Side chains at the interface of a nanobody and a nematode RGS protein

A small serine sits among larger hydrophobic and acidic side chains on a helix near the C terminus of the target, an RGS domain-containing protein from a nematode. The binder, a nanobody, is modelled against this helix.

Target sequence: MAIICCCPSRTTTHEKPKKVTFELVLKWGVSFEELLNHETGRRAFTAFLKSEYSDENILFWIACEEIKRERNSEKVEEKARIIYEDFVSILSSKEVSLDATVREKINENMKSPTSETFNIAQKQIYTLMQRDSYPRFIVSPIYRELRDSFGVIEEVVNM

Starting nanobody: DVQLVESGGGLVQPGGSLRLSCAASGRTDILYVMGWFRQAPGKEREFIGAIIIIIDLPYYALSEKGRFTISRDNSKNTLYLQMNSLRPEDTAVYYCAAPPAGESPKGTFQYWGQGTLVTVSS

That serine is the target's Ser149, and binder residues from CDR1 and CDR2 meet around it. Numbering runs sequentially along each chain, with no antibody scheme. Each variant is compared with the parent sequence, meaning the best design up to that point. All structures and binding effects here are computed, not measured, and may be mistaken.

What happens when the binder's CDR2 takes the mutation Ile52 to Ser? It is predicted to be very harmful. Isoleucine rests against the target's Ser149, Phe150 and Ile153, whereas with serine the nanobody cannot be placed reliably. A small polar group probably covers this largely hydrophobic patch poorly. Ile52 stays.

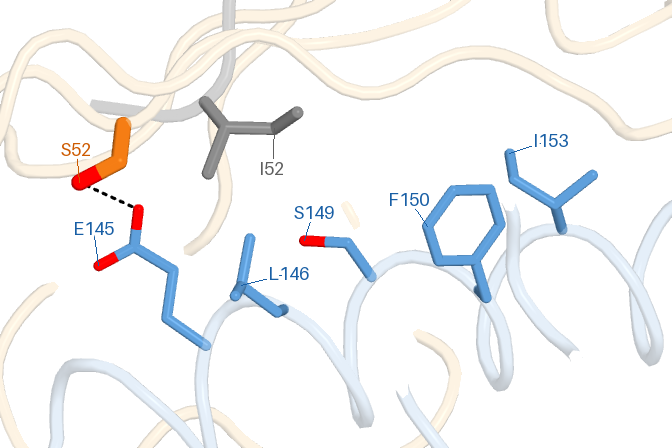
Ile52 to Ser, with the old side chain in gray, the new one in orange, and target residues including Ser149, Phe150 and Ile153 in blue. Dashes in these pictures mark polar contacts in a single prediction; the text counts only contacts that most of the models share.

How does Tyr32 to Val, in the binder's CDR1, fare? The variant scores far below the parent sequence and is dropped. Tyrosine lies along the target's Glu145, Asp148, Ser149 and Val152, with a backbone hydrogen bond to Ser149. The valine variant has no dependable bound model, perhaps because a short side chain branching next to the backbone cannot follow the helix as the ring does.

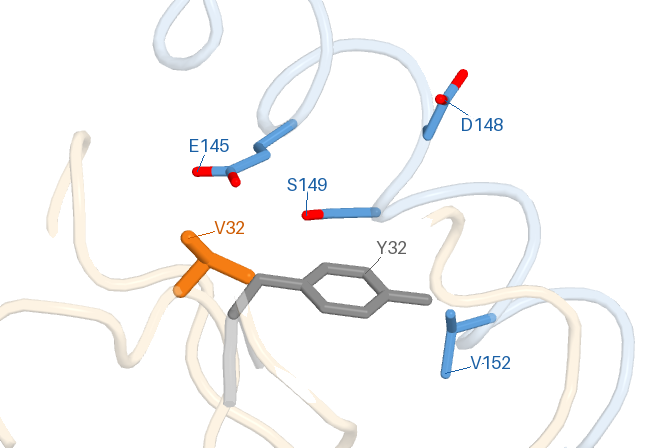
Tyr32 to Val, beside the target's Glu145, Asp148, Ser149 and Val152.

What of two neighboring CDR1 mutations, Tyr32 to Gly and Val33 to Thr? They bring a large predicted loss, and neither is kept. Both original residues touch the target's Ser149, and the variant finds no convincing position on the target. Glycine removes the ring and may loosen the loop, while threonine replaces a methyl group with a hydroxyl. Either could be responsible.

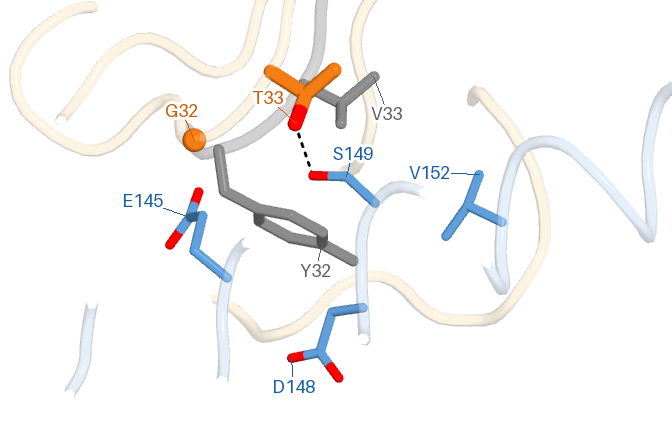
Tyr32 to Gly and Val33 to Thr, with the target's Glu145, Asp148, Ser149 and Val152.

What follows from pairing Tyr32 to Asn with Glu103 to Ser in the binder's CDR3? The result is a large predicted gain, and this variant becomes the parent sequence. Asn32 keeps the backbone hydrogen bond to the target's Ser149 but packs only against Glu145. The binder's Glu103 has no stable partner, whereas Ser103 grazes the target's Asp148, and the binder's Pro105 now meets the target's Phe22. Removing a negative charge near an aspartate may relieve repulsion, though this pair alone cannot assign the credit.

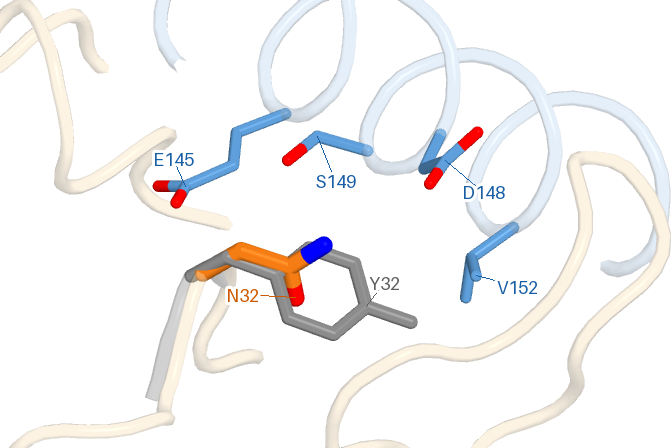
Tyr32 to Asn, next to the target's Glu145, Asp148, Ser149 and Val152.

What does Asp56 to Glu do in the binder's CDR2? It is predicted to be neutral, so Asp56 remains. Either residue forms a backbone hydrogen bond with the target's Arg43. A contact made through the main chain would plausibly be indifferent to one more carbon in the side chain.

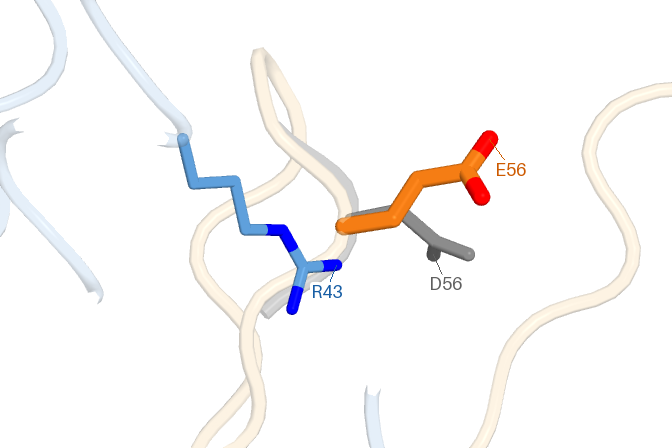
Asp56 to Glu, shown with the target's Arg43.

How does the binder respond to Val33 to Met together with Ile52 to Met? It scores about level with the parent sequence, which is retained. Met33 reaches beyond the target's Ser149 to Val152 and Ile153, and Met52 touches the same target residues as the parent's isoleucine: Leu146, Ser149, Phe150 and Ile153. Elsewhere in the binder, Leu57 picks up the target's Thr40, but Asn32 loses its hydrogen bond and Ala50 leaves the target's Ile153. Flexible hydrophobic chains seem to fit, with the changes roughly cancelling.

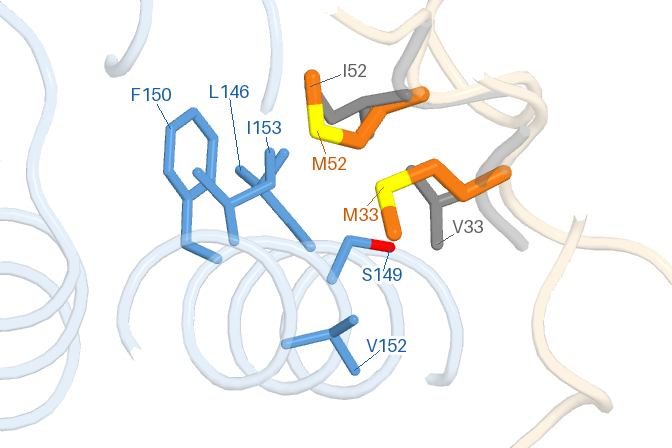
Ile52 to Met and Val33 to Met, among the target's Leu146, Ser149, Phe150, Val152 and Ile153.

What is the effect of Tyr59 to Phe in the binder's CDR2? This mutation is expected to hurt badly and is not kept. Tyrosine spans the target's Lys19, Phe150, Ile153 and Val157, while phenylalanine holds only Ile153. The binder's Asn32 and Ile55 also lose their backbone hydrogen bonds to the target's Ser149 and Arg43, respectively. Since the side chains differ only by a hydroxyl, that group may help seat the ring, and with it the surrounding interface.

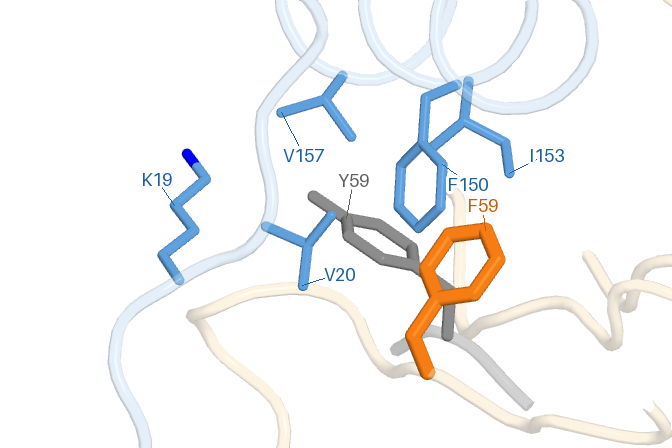
Tyr59 to Phe, with the target's Lys19, Val20, Phe150, Ile153 and Val157.

What comes of Asn32 to Tyr, with Ser103 in place in the binder? It is predicted to be helpful and is carried forward. The ring adds packing against the target's Asp148, Ser149 and Val152 to the Glu145 contact, probably covering the helix better. The binder's Ile54 and Lys106 gain the target's Pro141 and Glu155, respectively, while its Ile52 and Ile55 let go of the target's Ile153 and Leu146. The new parent sequence differs from the start only by Glu103 to Ser, so that mutation accounts for the predicted gain over the start.

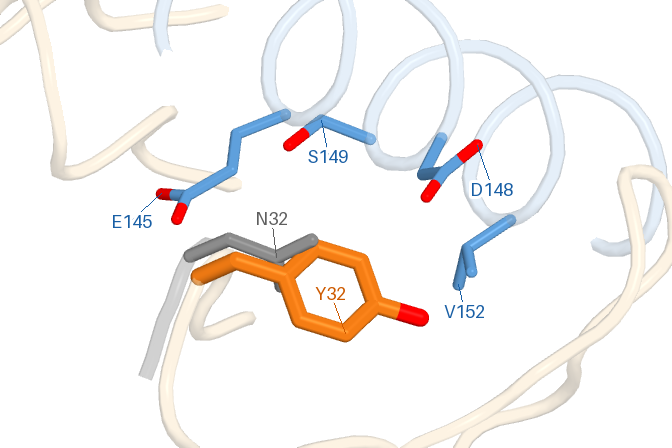
Asn32 to Tyr, alongside the target's Glu145, Asp148, Ser149 and Val152.

How does Val33 to Asp in the binder's CDR1 turn out? It is predicted to be strongly deleterious, and valine stays. In the parent sequence, Val33 nestles against the target's Ser149 and Val152, but aspartate leaves no trustworthy bound arrangement. A likely reason is the cost of shielding a charge from water, on a helix that already carries several acidic residues.

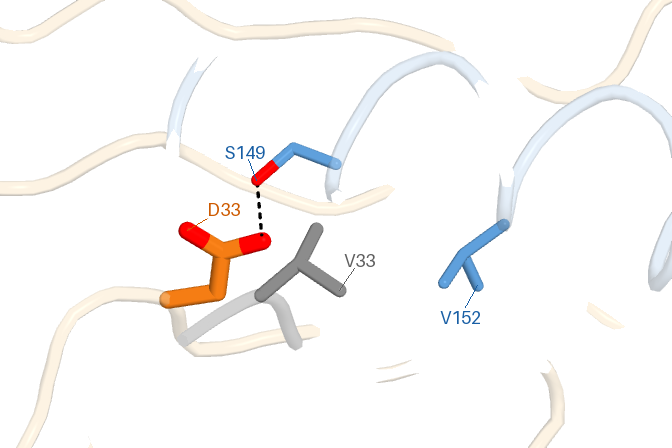
Val33 to Asp, near the target's Ser149 and Val152.

Where does Thr108 to Ile, in the binder's CDR3, rank? It is predicted to be harmless but no improvement, and is not adopted. Both side chains only brush the target's Val152, and in the variant the binder's Val33 loses touch with that residue. Position 108 appears too peripheral for extra hydrophobic surface to count.

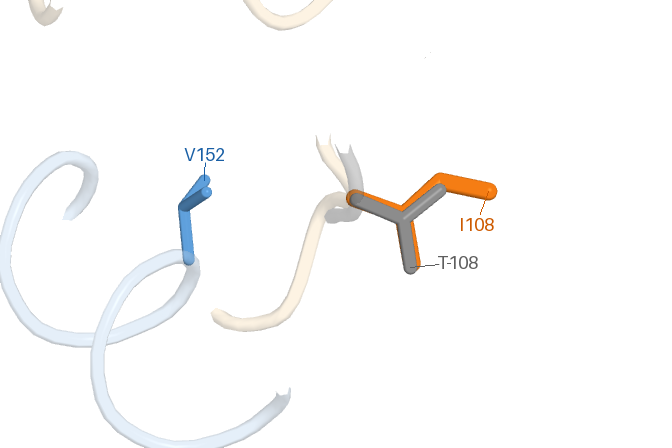
Thr108 to Ile, shown with the target's Val152.

What happens with Ile52 to Val and Ile54 to Val, both in the binder's CDR2? The pair scores above the parent sequence and takes its place. Val52 retains the target's Leu146, Ser149 and Phe150. Val54 keeps the target's Ile142 and Glu145 but gives up Pro141, and the binder's Ile55 regains the target's Leu146. Slightly smaller side chains with the same branching may let the loop settle more comfortably, although the two effects cannot be separated.

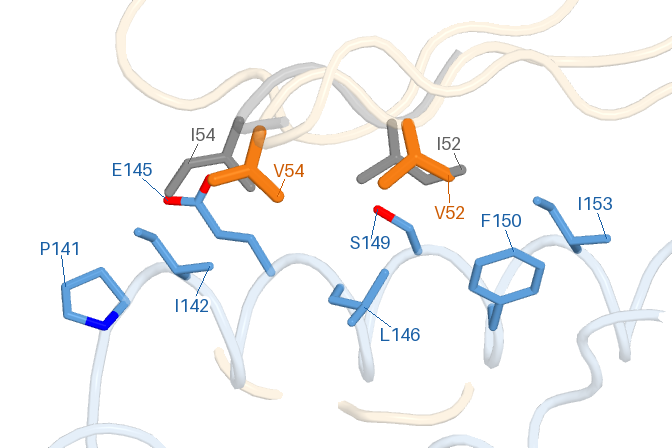
Ile52 to Val and Ile54 to Val, with target residues including Ile142, Glu145, Leu146, Ser149 and Phe150.

How do Val33 to Ser in CDR1 and Ser104 to Thr in CDR3 affect the binder? Together they give a large predicted loss and are discarded. Ser33 still touches the target's Ser149 but no longer Val152, and Thr104 lacks the faint contact that serine makes with the target's Asp148. The binder's Val54 gains the target's Leu146, while its Leu57 comes off the target's Phe150. Reduced hydrophobic packing at position 33 is a plausible cause, but threonine may contribute.

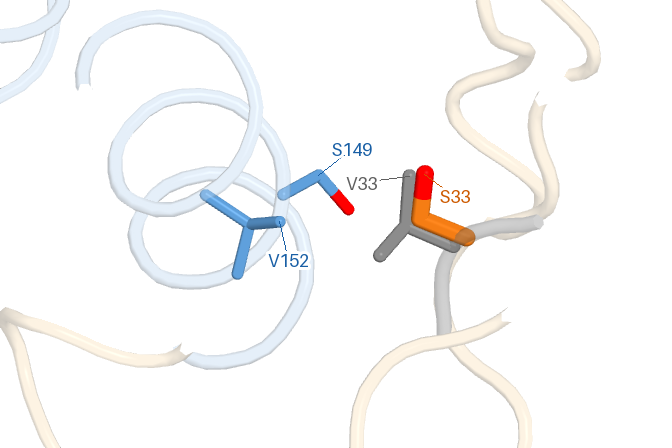
Val33 to Ser, beside the target's Ser149 and Val152.

What if the binder carries both Tyr32 to Phe and Asp56 to Tyr? The combination is expected to make little difference, and the parent sequence stands. Phe32 reproduces tyrosine's contacts with the target, including the backbone hydrogen bond to Ser149, and Tyr56 preserves the backbone bond to the target's Arg43. The binder's Leu62 also reaches the target's Lys19. This suggests that neither the hydroxyl at position 32 nor the charge at 56 is essential.

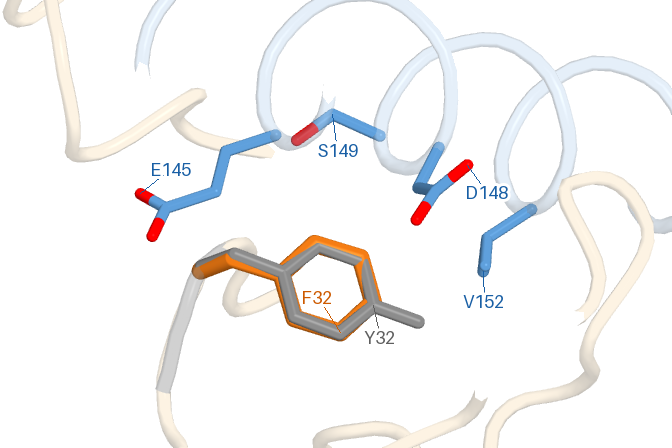
Tyr32 to Phe, with the target's Glu145, Asp148, Ser149 and Val152.

How does a binder with Val33 to Leu and Asp56 to Glu compare? There is no clear predicted gain or loss, so neither mutation is kept. Leu33 adds the target's Ile153 to valine's contacts, but the binder's Ala50 loses that same residue and its Tyr32 loses the target's Val152. Glu56 maintains the backbone bond to the target's Arg43. Like methionine, leucine seems to take over surface that its neighbors would otherwise cover.

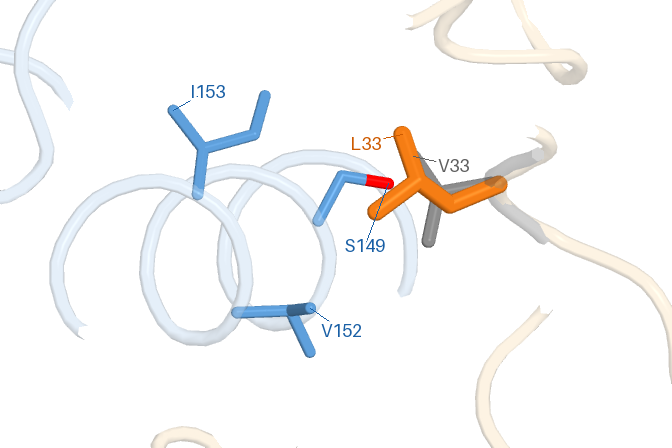
Val33 to Leu, next to the target's Ser149, Val152 and Ile153.

What results from Val52 to Leu with Ser103 to Thr in the binder? The variant scores far below the parent sequence and is set aside. Leu52 keeps the target's Phe150 but trades Leu146 and Ser149 for Ile153, and Thr103 loses the light touch on the target's Asp148. The binder's Leu57 moves from the target's Phe150 to Thr40, and the binder's Tyr59 releases the target's Lys19 and Val157. Size alone is an unlikely cause, since isoleucine and methionine are accommodated at 52. Leucine's different branching may displace CDR2, though threonine could also be responsible.

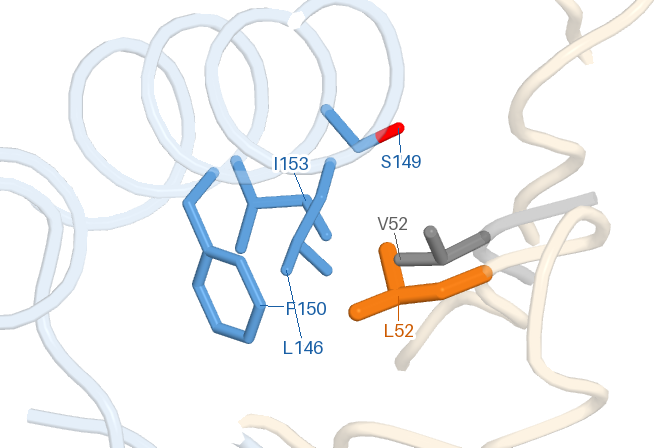
Val52 to Leu, among the target's Leu146, Ser149, Phe150 and Ile153.

How does the binder fare with Val33 to Lys and Ser103 to Ala? The pair is predicted to be very harmful and is not kept. The parent's Val33 contacts the target's Ser149 and Val152, and its Ser103 skims the target's Asp148, but the variant cannot be positioned with any certainty. Burying lysine's charge is the likelier problem, given the aspartate result, although alanine is not tested alone.

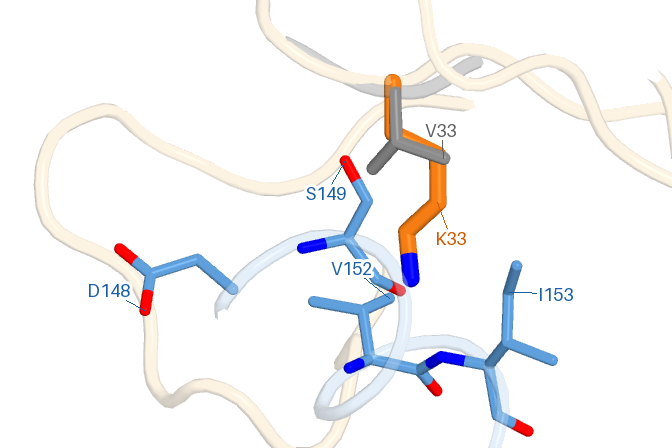
Val33 to Lys, with the variant overlaid on the parent's pose beside the target's Asp148, Ser149, Val152 and Ile153.

The best design overall carries Ile52 to Val, Ile54 to Val and Glu103 to Ser. It scores far above the start, and its interface is predicted with confidence.

Its sequence: DVQLVESGGGLVQPGGSLRLSCAASGRTDILYVMGWFRQAPGKEREFIGAIVIVIDLPYYALSEKGRFTISRDNSKNTLYLQMNSLRPEDTAVYYCAAPPAGSSPKGTFQYWGQGTLVTVSS

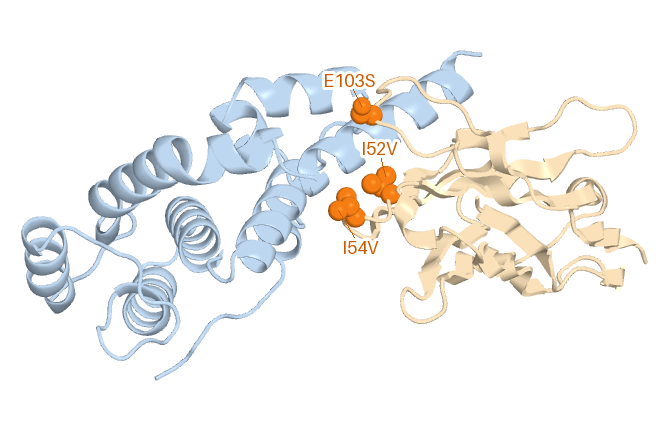
The whole final complex, with the target in pale blue, the binder in pale orange, and the side chains that differ from the start as orange spheres.

The predictions favor a binder that surrounds the target's Ser149 with aromatic and hydrophobic side chains. On the binder, this means a ring at 32, a nonpolar residue at 33 (valine, with leucine or methionine tolerated), valines together at 52 and 54, and tyrosine at 59. Serine is preferred to glutamate at 103, near the target's Asp148, while 56 and 108 accept the substitutions tried.

In the final model, the binder's Ile55 and Asp56 form backbone hydrogen bonds to the target's Arg43, and the binder's Phe37, Phe47 and Phe109 gather around the target's Val156. Pro105 and Lys106 of CDR3 lean on the target's Phe22, and the lysine forms a salt bridge with the target's Glu154.

The predictions disfavor valine at binder position 32, aspartate at 33, serine at 52 and removal of the hydroxyl at 59. Glycine at 32, other polar or charged residues at 33 and leucine at 52 also look risky, though each is seen only alongside a second mutation.